Interviewer: What surface does the binder cover on this target, a DUF7793 domain-containing protein from Actinomycetota?

The target sequence is: MEEAPPVLYTGHHPPGMTLTRFGDGVIYMVADDGLVLDEKAARELRVQLATVTRRPYVVVSDLRGVPYIDREARALFADDDNGTVLATAVIAGSEGPIRILADRWQADNVVERPVAVFEGPDAALAWGHATAADLRAAGKLPGEAG

The starting binder, a 78-residue minibinder, is: SEEDELDEALRVLFEVNEKIKNGIEVEDEDYESLRKVARFGKRTPDKQLTRNVKKALKRFYRLMGGSGAIAEILEILN

Co-folded model of the target and the binder:
């Protein structure tokens, strides 16, 4: 029997993301089909994530619905977000503009924190939960029960 | 700069993808823009970027049911 972390919250948020918070400190984001992430949208998402949790987290971002992310939004995502985002998985599929971006972003950021790119959600979520467990064992990710 | 060229490449790939998705004719100007993307993909020292540009162009080839223009553009990356 596989033990899944409890879902503490799920909801649809501007600018077009479904956000799911797991009890182990993973935030799962799924972008609506057709969501263009410009600077305004990226800032809105940052505000919305703050309403879902005030604690550091591992994020798993399903961006397969996102056809384009502009330069300003990419800069915001590369920022540490005040130490809030401890690790990132991006679901970008196997090809297309978002895969190009995700691979470049991974190459630019992997030295500073755990970063991974996936074709689909199953492997990404498994990685996210395992990474959250490692961070918790290292004392970097507090438990939600506390 | 390379970041400016990457931004332009991503914009071109996005715009052409939207045309194909919506059944809008891909025009000569679009093919010229795609040639610039391919030349950027060829020049970059980032081999993963080169591979991903090639994949994106191959996807357009498939989605258009074959295209002599896209096939010629892909030759730039060889």
């Amino acid at each position: 029997m596989e033990e899944a972390p409890p879902v503490l919250y799920t909801g649809h948020h501007p600018p077009g993301m479904t956000l799911t918070r797991f009890g182990d400190g993973v935030i799962y984001m799924v972008a609506d089909d057709g969501l263009v992430l410009d600077e305004k949208a990226a800032r809105e998402l940052r505000v919305q994530l703050a309403t879902v949790t005030r604690r550091p987290y591992v994020v798993v971002s399903d961006l397969r619905g996102v056809p384009y992310i502009d330069r300003e939004a990419r800069a915001l995502f590369a920022d540490d977000d005040n130490g809030t985002v401890l690790a990132t998985a991006v679901i970008a599929g196997s090809e297309g503009p978002i895969r190009i971006l995700a691979d470049r972003w991974q190459a630019d950021n992997v030295v500073e924190r755990p970063v991974a790119v996936f074709e689909g959600p199953d492997a990404a979520l498994a990685w996210g939960h395992a990474t959250a467990a490692d961070l918790r064992a290292a004392g970097k990710l507090p438990g939600e029960a506390g | 700069s390379e970041e400016d060229e990457l931004d332009e490449a991503l914009r071109v790939l996005f715009e052409v993808n939207e045309k194909i998705k919506n059944g809008i004719e891909v025009e000569d100007e679009d093919y010229e823009s795609l040639r610039k993307v391919a030349r950027f993909g060829k020049r970059t020292p980032d081999k993963q970027l080169t591979r991903n540009v090639k994949k994106a162009l191959k996807r357009f080839y498939r989605l258009m049911g074959g295209s002599g223009a896209i096939a010629e553009i892909l030759e730039i990356l060889n």

Designer: It covers a patch of helices and loops. The target's Pro97, Ile100, Leu101 and Tyr68 offer nonpolar surface, alongside charged Arg71, Arg74, Arg104, Glu95 and Asp103. The binder meets these with helices 1 and 3. All structures and effects here come from computation, not experiment. Each mutant is compared with the incumbent, the best design so far.

Interviewer: Does L6I hurt binding?

Designer: Yes, it is predicted to. Leu6 in binder helix 1 rests against the target's Arg104. With isoleucine, no reliable binding arrangement emerges, so the cause is uncertain. Leucine stays.

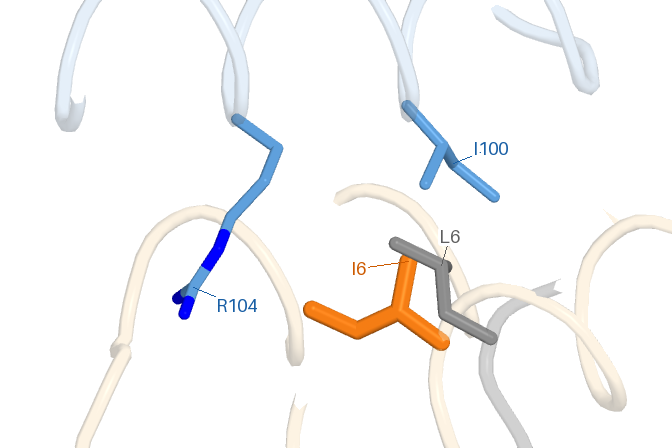
L6I near the target's Ile100 and Arg104, with the old side chain gray, the new one orange and target residues blue. Each close-up shows one of several predicted models, with close polar atoms joined by dashes; a bond that most other predictions lack is treated as absent in the text.

Interviewer: Will L10T let the binder engage more strongly?

Designer: Yes, in the prediction. Threonine keeps leucine's helix 1 contacts with the target's Pro97, Ile100 and Leu101. The binder's Leu6 now reaches Leu101, though its Arg59 stops packing on the target's Glu95. A smaller side chain may let the helix settle better. This becomes the incumbent.

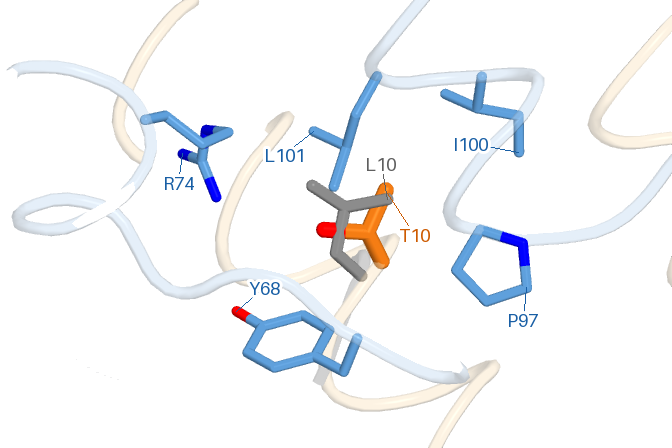
L10T with the target's Tyr68, Arg74, Pro97, Ile100 and Leu101.

Interviewer: After R11Y, does binding go down?

Designer: No, predicted binding goes up. Both side chains lie against the target's Tyr68 from helix 1, but an aromatic ring may be the better partner. The binder's Arg59 also regains its packing on Glu95. The mutation is kept.

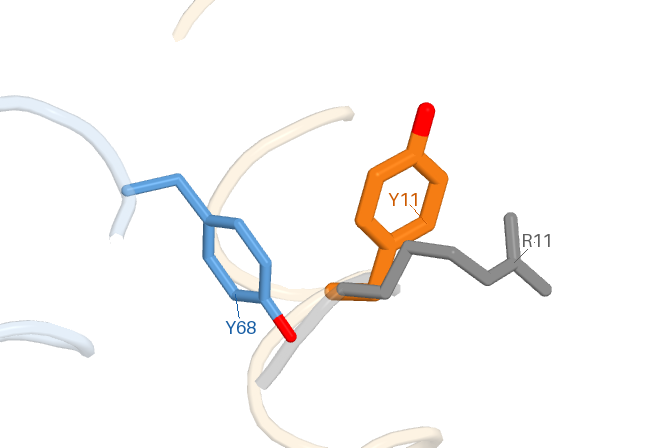
R11Y beside the target's Tyr68.

Interviewer: Does L13F weaken binding?

Designer: Yes, greatly, in the model. Leu13 in binder helix 1 touches the target's Pro97, and phenylalanine reaches Ile100 too. Extra contact need not mean better fit, and the ring may crowd this spot. Leucine stays.

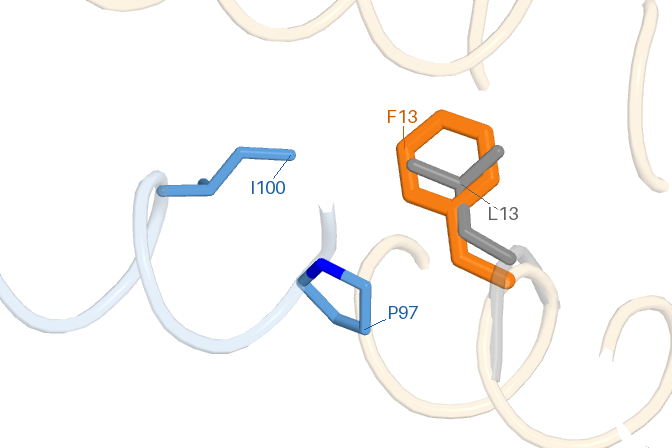
L13F with the target's Pro97 and Ile100.

Interviewer: Will E3H strengthen the interaction?

Designer: No, it is predicted to be about as strong. Glu3, early in binder helix 1, only grazes the target's Arg71 in the incumbent. Histidine grazes Arg71, Arg104 and Asp108, so neither grips much. Glutamate remains.

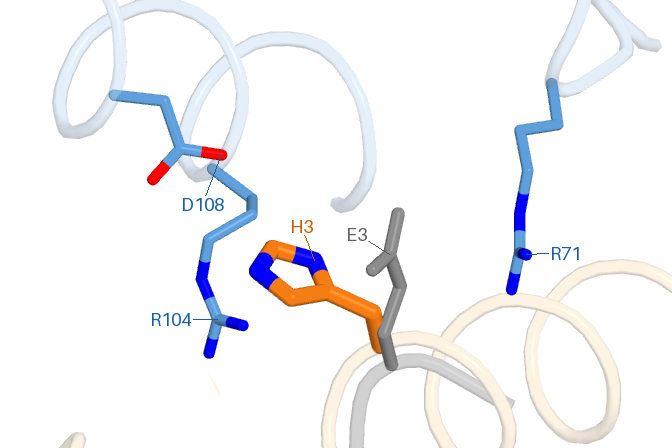
E3H near the target's Arg71, Arg104 and Asp108.

Interviewer: With L6F and V53I together, does binding drop?

Designer: No, computed binding rises sharply. The binder's Leu6 packs on the target's Arg104, whereas phenylalanine spans Ile100, Leu101 and Arg104, plausibly covering the hydrophobic patch more fully. The binder's Phe14 also gains the target's Pro97. Position 53, in helix 3, just brushes Ile100 either way. This mutant cannot separate the two effects, and both mutations carry forward.

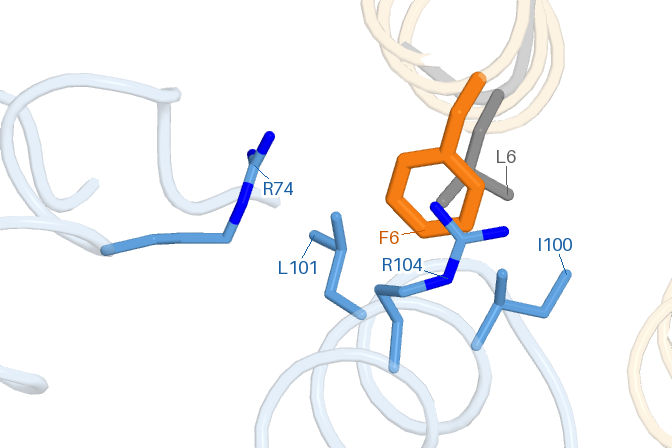
L6F with the target's Arg74, Ile100, Leu101 and Arg104.

Interviewer: Do Q48H and L63D hurt binding?

Designer: No, the pair is predicted to help. Both sit in binder helix 3. Gln48 skims the target's Asp103, while histidine makes no lasting contact, and neither residue at position 63 does. The contacts don't explain the gain, but both mutations join the incumbent.

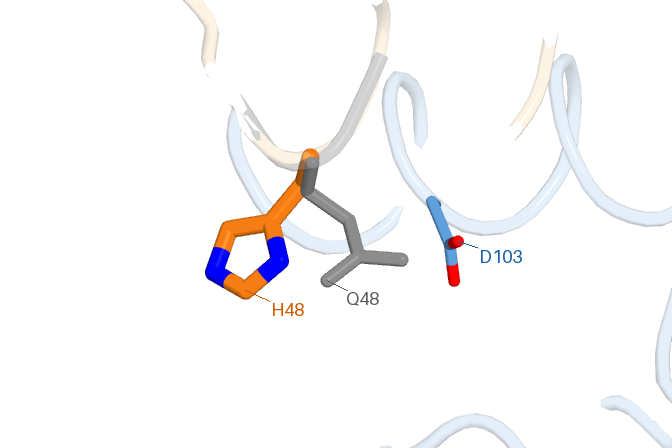
Q48H near the target's Asp103.

Interviewer: Will F6Y with R59N give a firmer hold?

Designer: No, a much weaker one is expected. Tyrosine keeps the target's Arg104 but loses Ile100 and Leu101, perhaps because its hydroxyl suits them poorly. In helix 3, asparagine replaces arginine's salt bridge to the target's Glu95 with a hydrogen bond. The binder's Asn52, Lys55 and Arg62 lose polar links too. Either mutation could be responsible, and neither is kept.

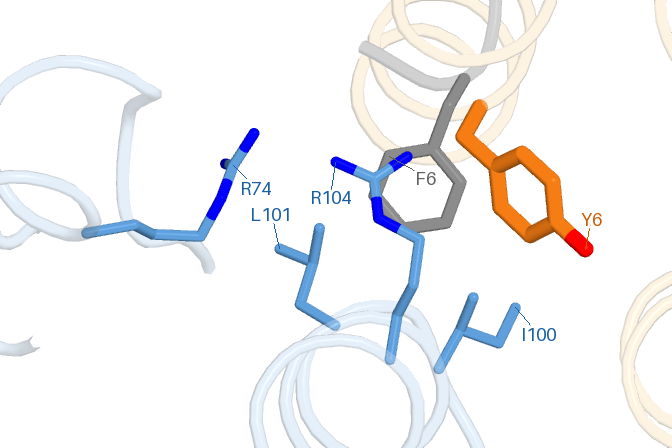
F6Y with the target's Arg74, Ile100, Leu101 and Arg104.

Interviewer: After F6L alone, does binding fall?

Designer: Yes, predicted binding falls steeply. Leucine holds the target's Leu101 and Arg104 but misses Ile100, and the binder's Phe14 loses Pro97. This reversal isolates position 6 and suggests that the ring's reach contributed to the earlier gain. Phenylalanine stays.

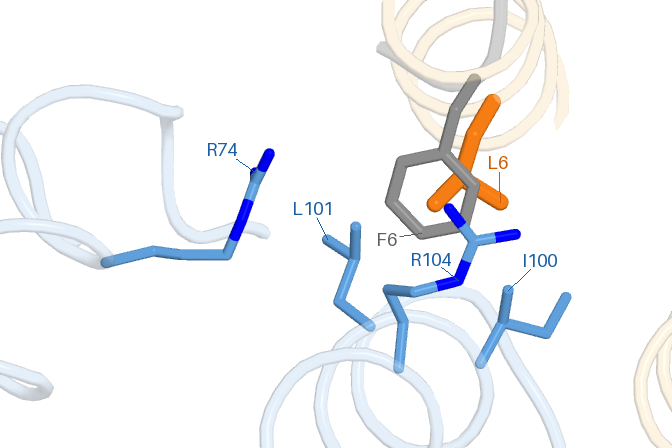
F6L with the target's Arg74, Ile100, Leu101 and Arg104.

Interviewer: Does D7K harm binding?

Designer: Yes, severely, by the prediction. Asp7 in binder helix 1 forms salt bridges with the target's Arg71 and Arg74, plus a backbone hydrogen bond with Tyr68. Lysine merely leans on Tyr68, and its positive charge probably repels the arginines. The binder's Glu3 finds new salt bridges, but its Asp4 loses Arg71 and its Thr10 loses a hydrogen bond to Tyr68. Aspartate is retained.

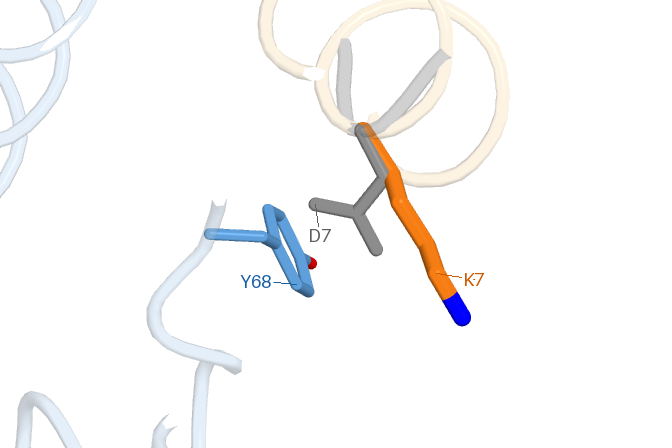
D7K near the target's Tyr68, with the old binder laid onto the new pose.

Interviewer: Will K55Y make the binder engage more strongly?

Designer: No, less strongly in the model. From helix 3, the binder's Lys55 hydrogen-bonds to the backbone of the target's Ser94 and lies along Glu95. Tyrosine hardly meets either. A flexible, positive side chain seems better suited to this acidic loop, and lysine remains.

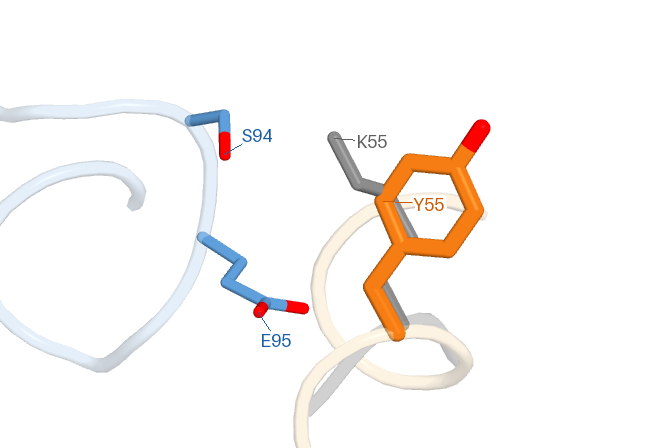
K55Y with the target's Ser94 and Glu95.

Interviewer: After L77M, does binding decline?

Designer: No, it is predicted to stay level. Position 77 lies in binder helix 4, where neither side chain has a lasting target contact. The incumbent stands.

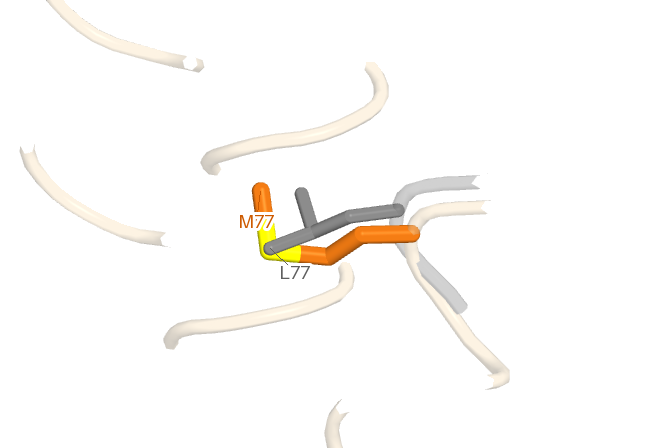
L77M, with no target residue close enough to draw.

Interviewer: Do F14E and N52H hurt binding?

Designer: Yes, the predicted loss is large. Phe14 in binder helix 1 covers the target's Pro67, Tyr68 and Pro97, a setting unlikely to welcome glutamate's charge. Asn52 in binder helix 3 rests on Ile100 and hydrogen-bonds to Asp103. The mutant has no dependable modelled arrangement, so its contacts are unknown and neither mutation can be singled out. Both are dropped.

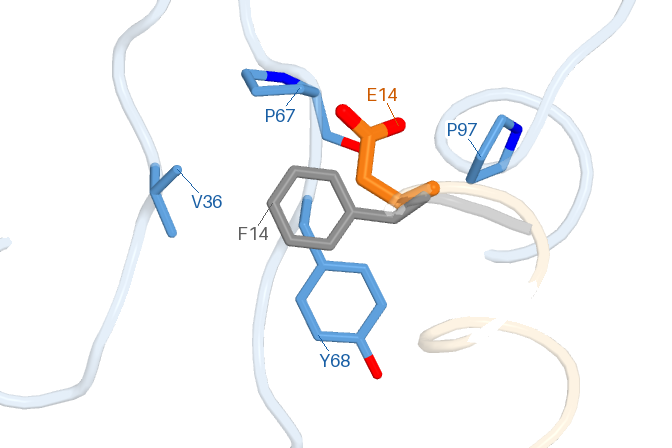
F14E with the target's Val36, Pro67, Tyr68 and Pro97, the mutant laid onto the earlier design's pose.

Interviewer: Will F60I tighten binding?

Designer: Yes, it is expected to. Neither residue at this helix 3 position holds the target, so the effect is probably indirect. The binder's Leu13 gains packing on the target's Pro97, and its Lys21 forms a salt bridge with Asp33. Meanwhile its Phe14 leaves Pro97, and its Lys55 releases Ser94 and Glu95. This is the new incumbent.

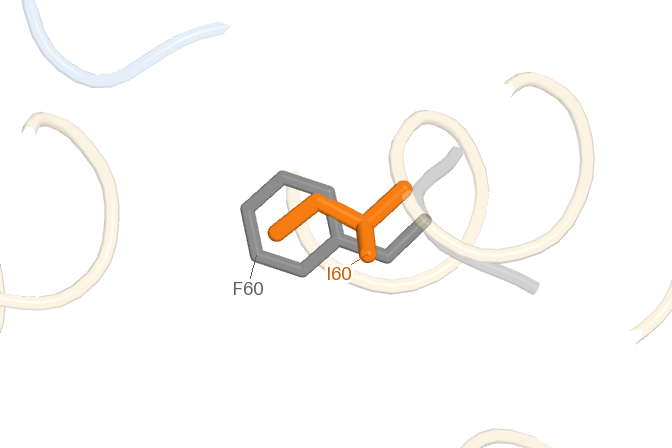
F60I, with no target residue close enough to draw.

Interviewer: After L49W, does binding go down?

Designer: Yes, far down in the prediction. Leu49 in binder helix 3 lightly touches the target's Ile100 and Arg104. Tryptophan presses on Asp103 and Arg104, and may be too bulky there. Leucine stays.

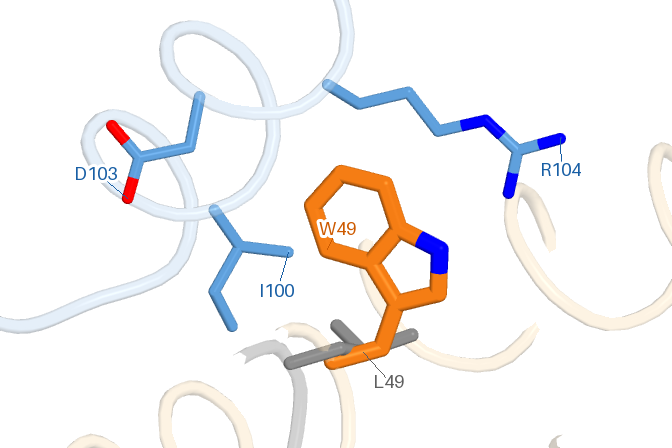
L49W with the target's Ile100, Asp103 and Arg104.

Interviewer: Do T10M and Y11R weaken binding?

Designer: Yes, substantially, as modelled. Methionine keeps threonine's packing on the target's Ile100 and Leu101 but loses its hydrogen bond to Tyr68. Arginine scarcely reaches Tyr68, where tyrosine packs, and the binder's Asp7 loses its backbone bond there. The looser hold on that ring may explain the loss, though the two effects are inseparable. Neither mutation is kept.

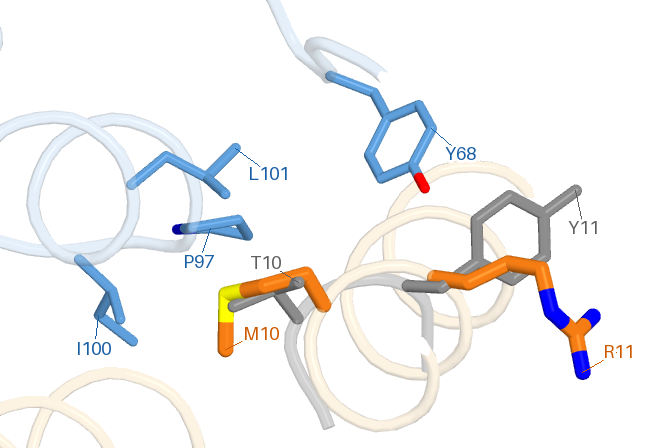
T10M and Y11R with the target's Tyr68, Pro97, Ile100 and Leu101.

Interviewer: Which design is best overall?

Designer: The incumbent carrying L6F, L10T, R11Y, Q48H, V53I, F60I and L63D. It is predicted to bind far better than the start, with a confidently modelled interface.

Its sequence is: SEEDEFDEATYVLFEVNEKIKNGIEVEDEDYESLRKVARFGKRTPDKHLTRNIKKALKRIYRDMGGSGAIAEILEILN

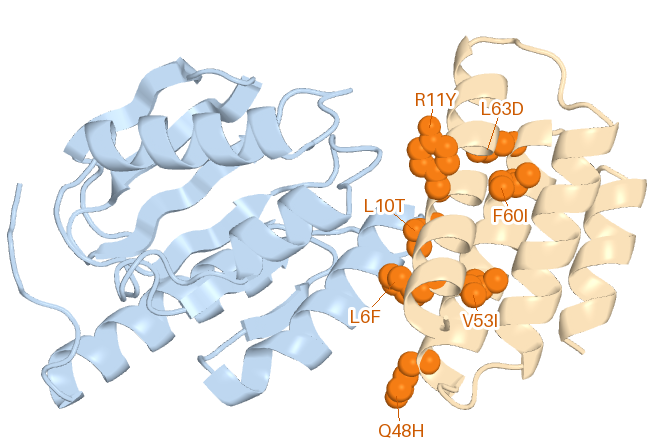
The final complex, with the target pale blue, the binder pale orange and side chains differing from the start as orange spheres.

Interviewer: What does this target want from a binder?

Designer: The predictions favor a closely fitted helix 1. Phenylalanine at binder position 6 covers the target's Ile100, Leu101 and Arg104. Small, polar threonine at 10 bonds to Tyr68, aromatics at 11 and 14 pack against that ring, and leucine at 13 meets Pro97. Acidic binder residues, notably Asp7, face the target's arginines. In helix 3, the binder's Asn52 bonds to Asp103, while its Arg59 and Arg62 meet Glu95.

The predictions disfavor a positive charge at binder position 7, leucine or isoleucine in place of the ring at 6, and large aromatics at 13, 49 or 55.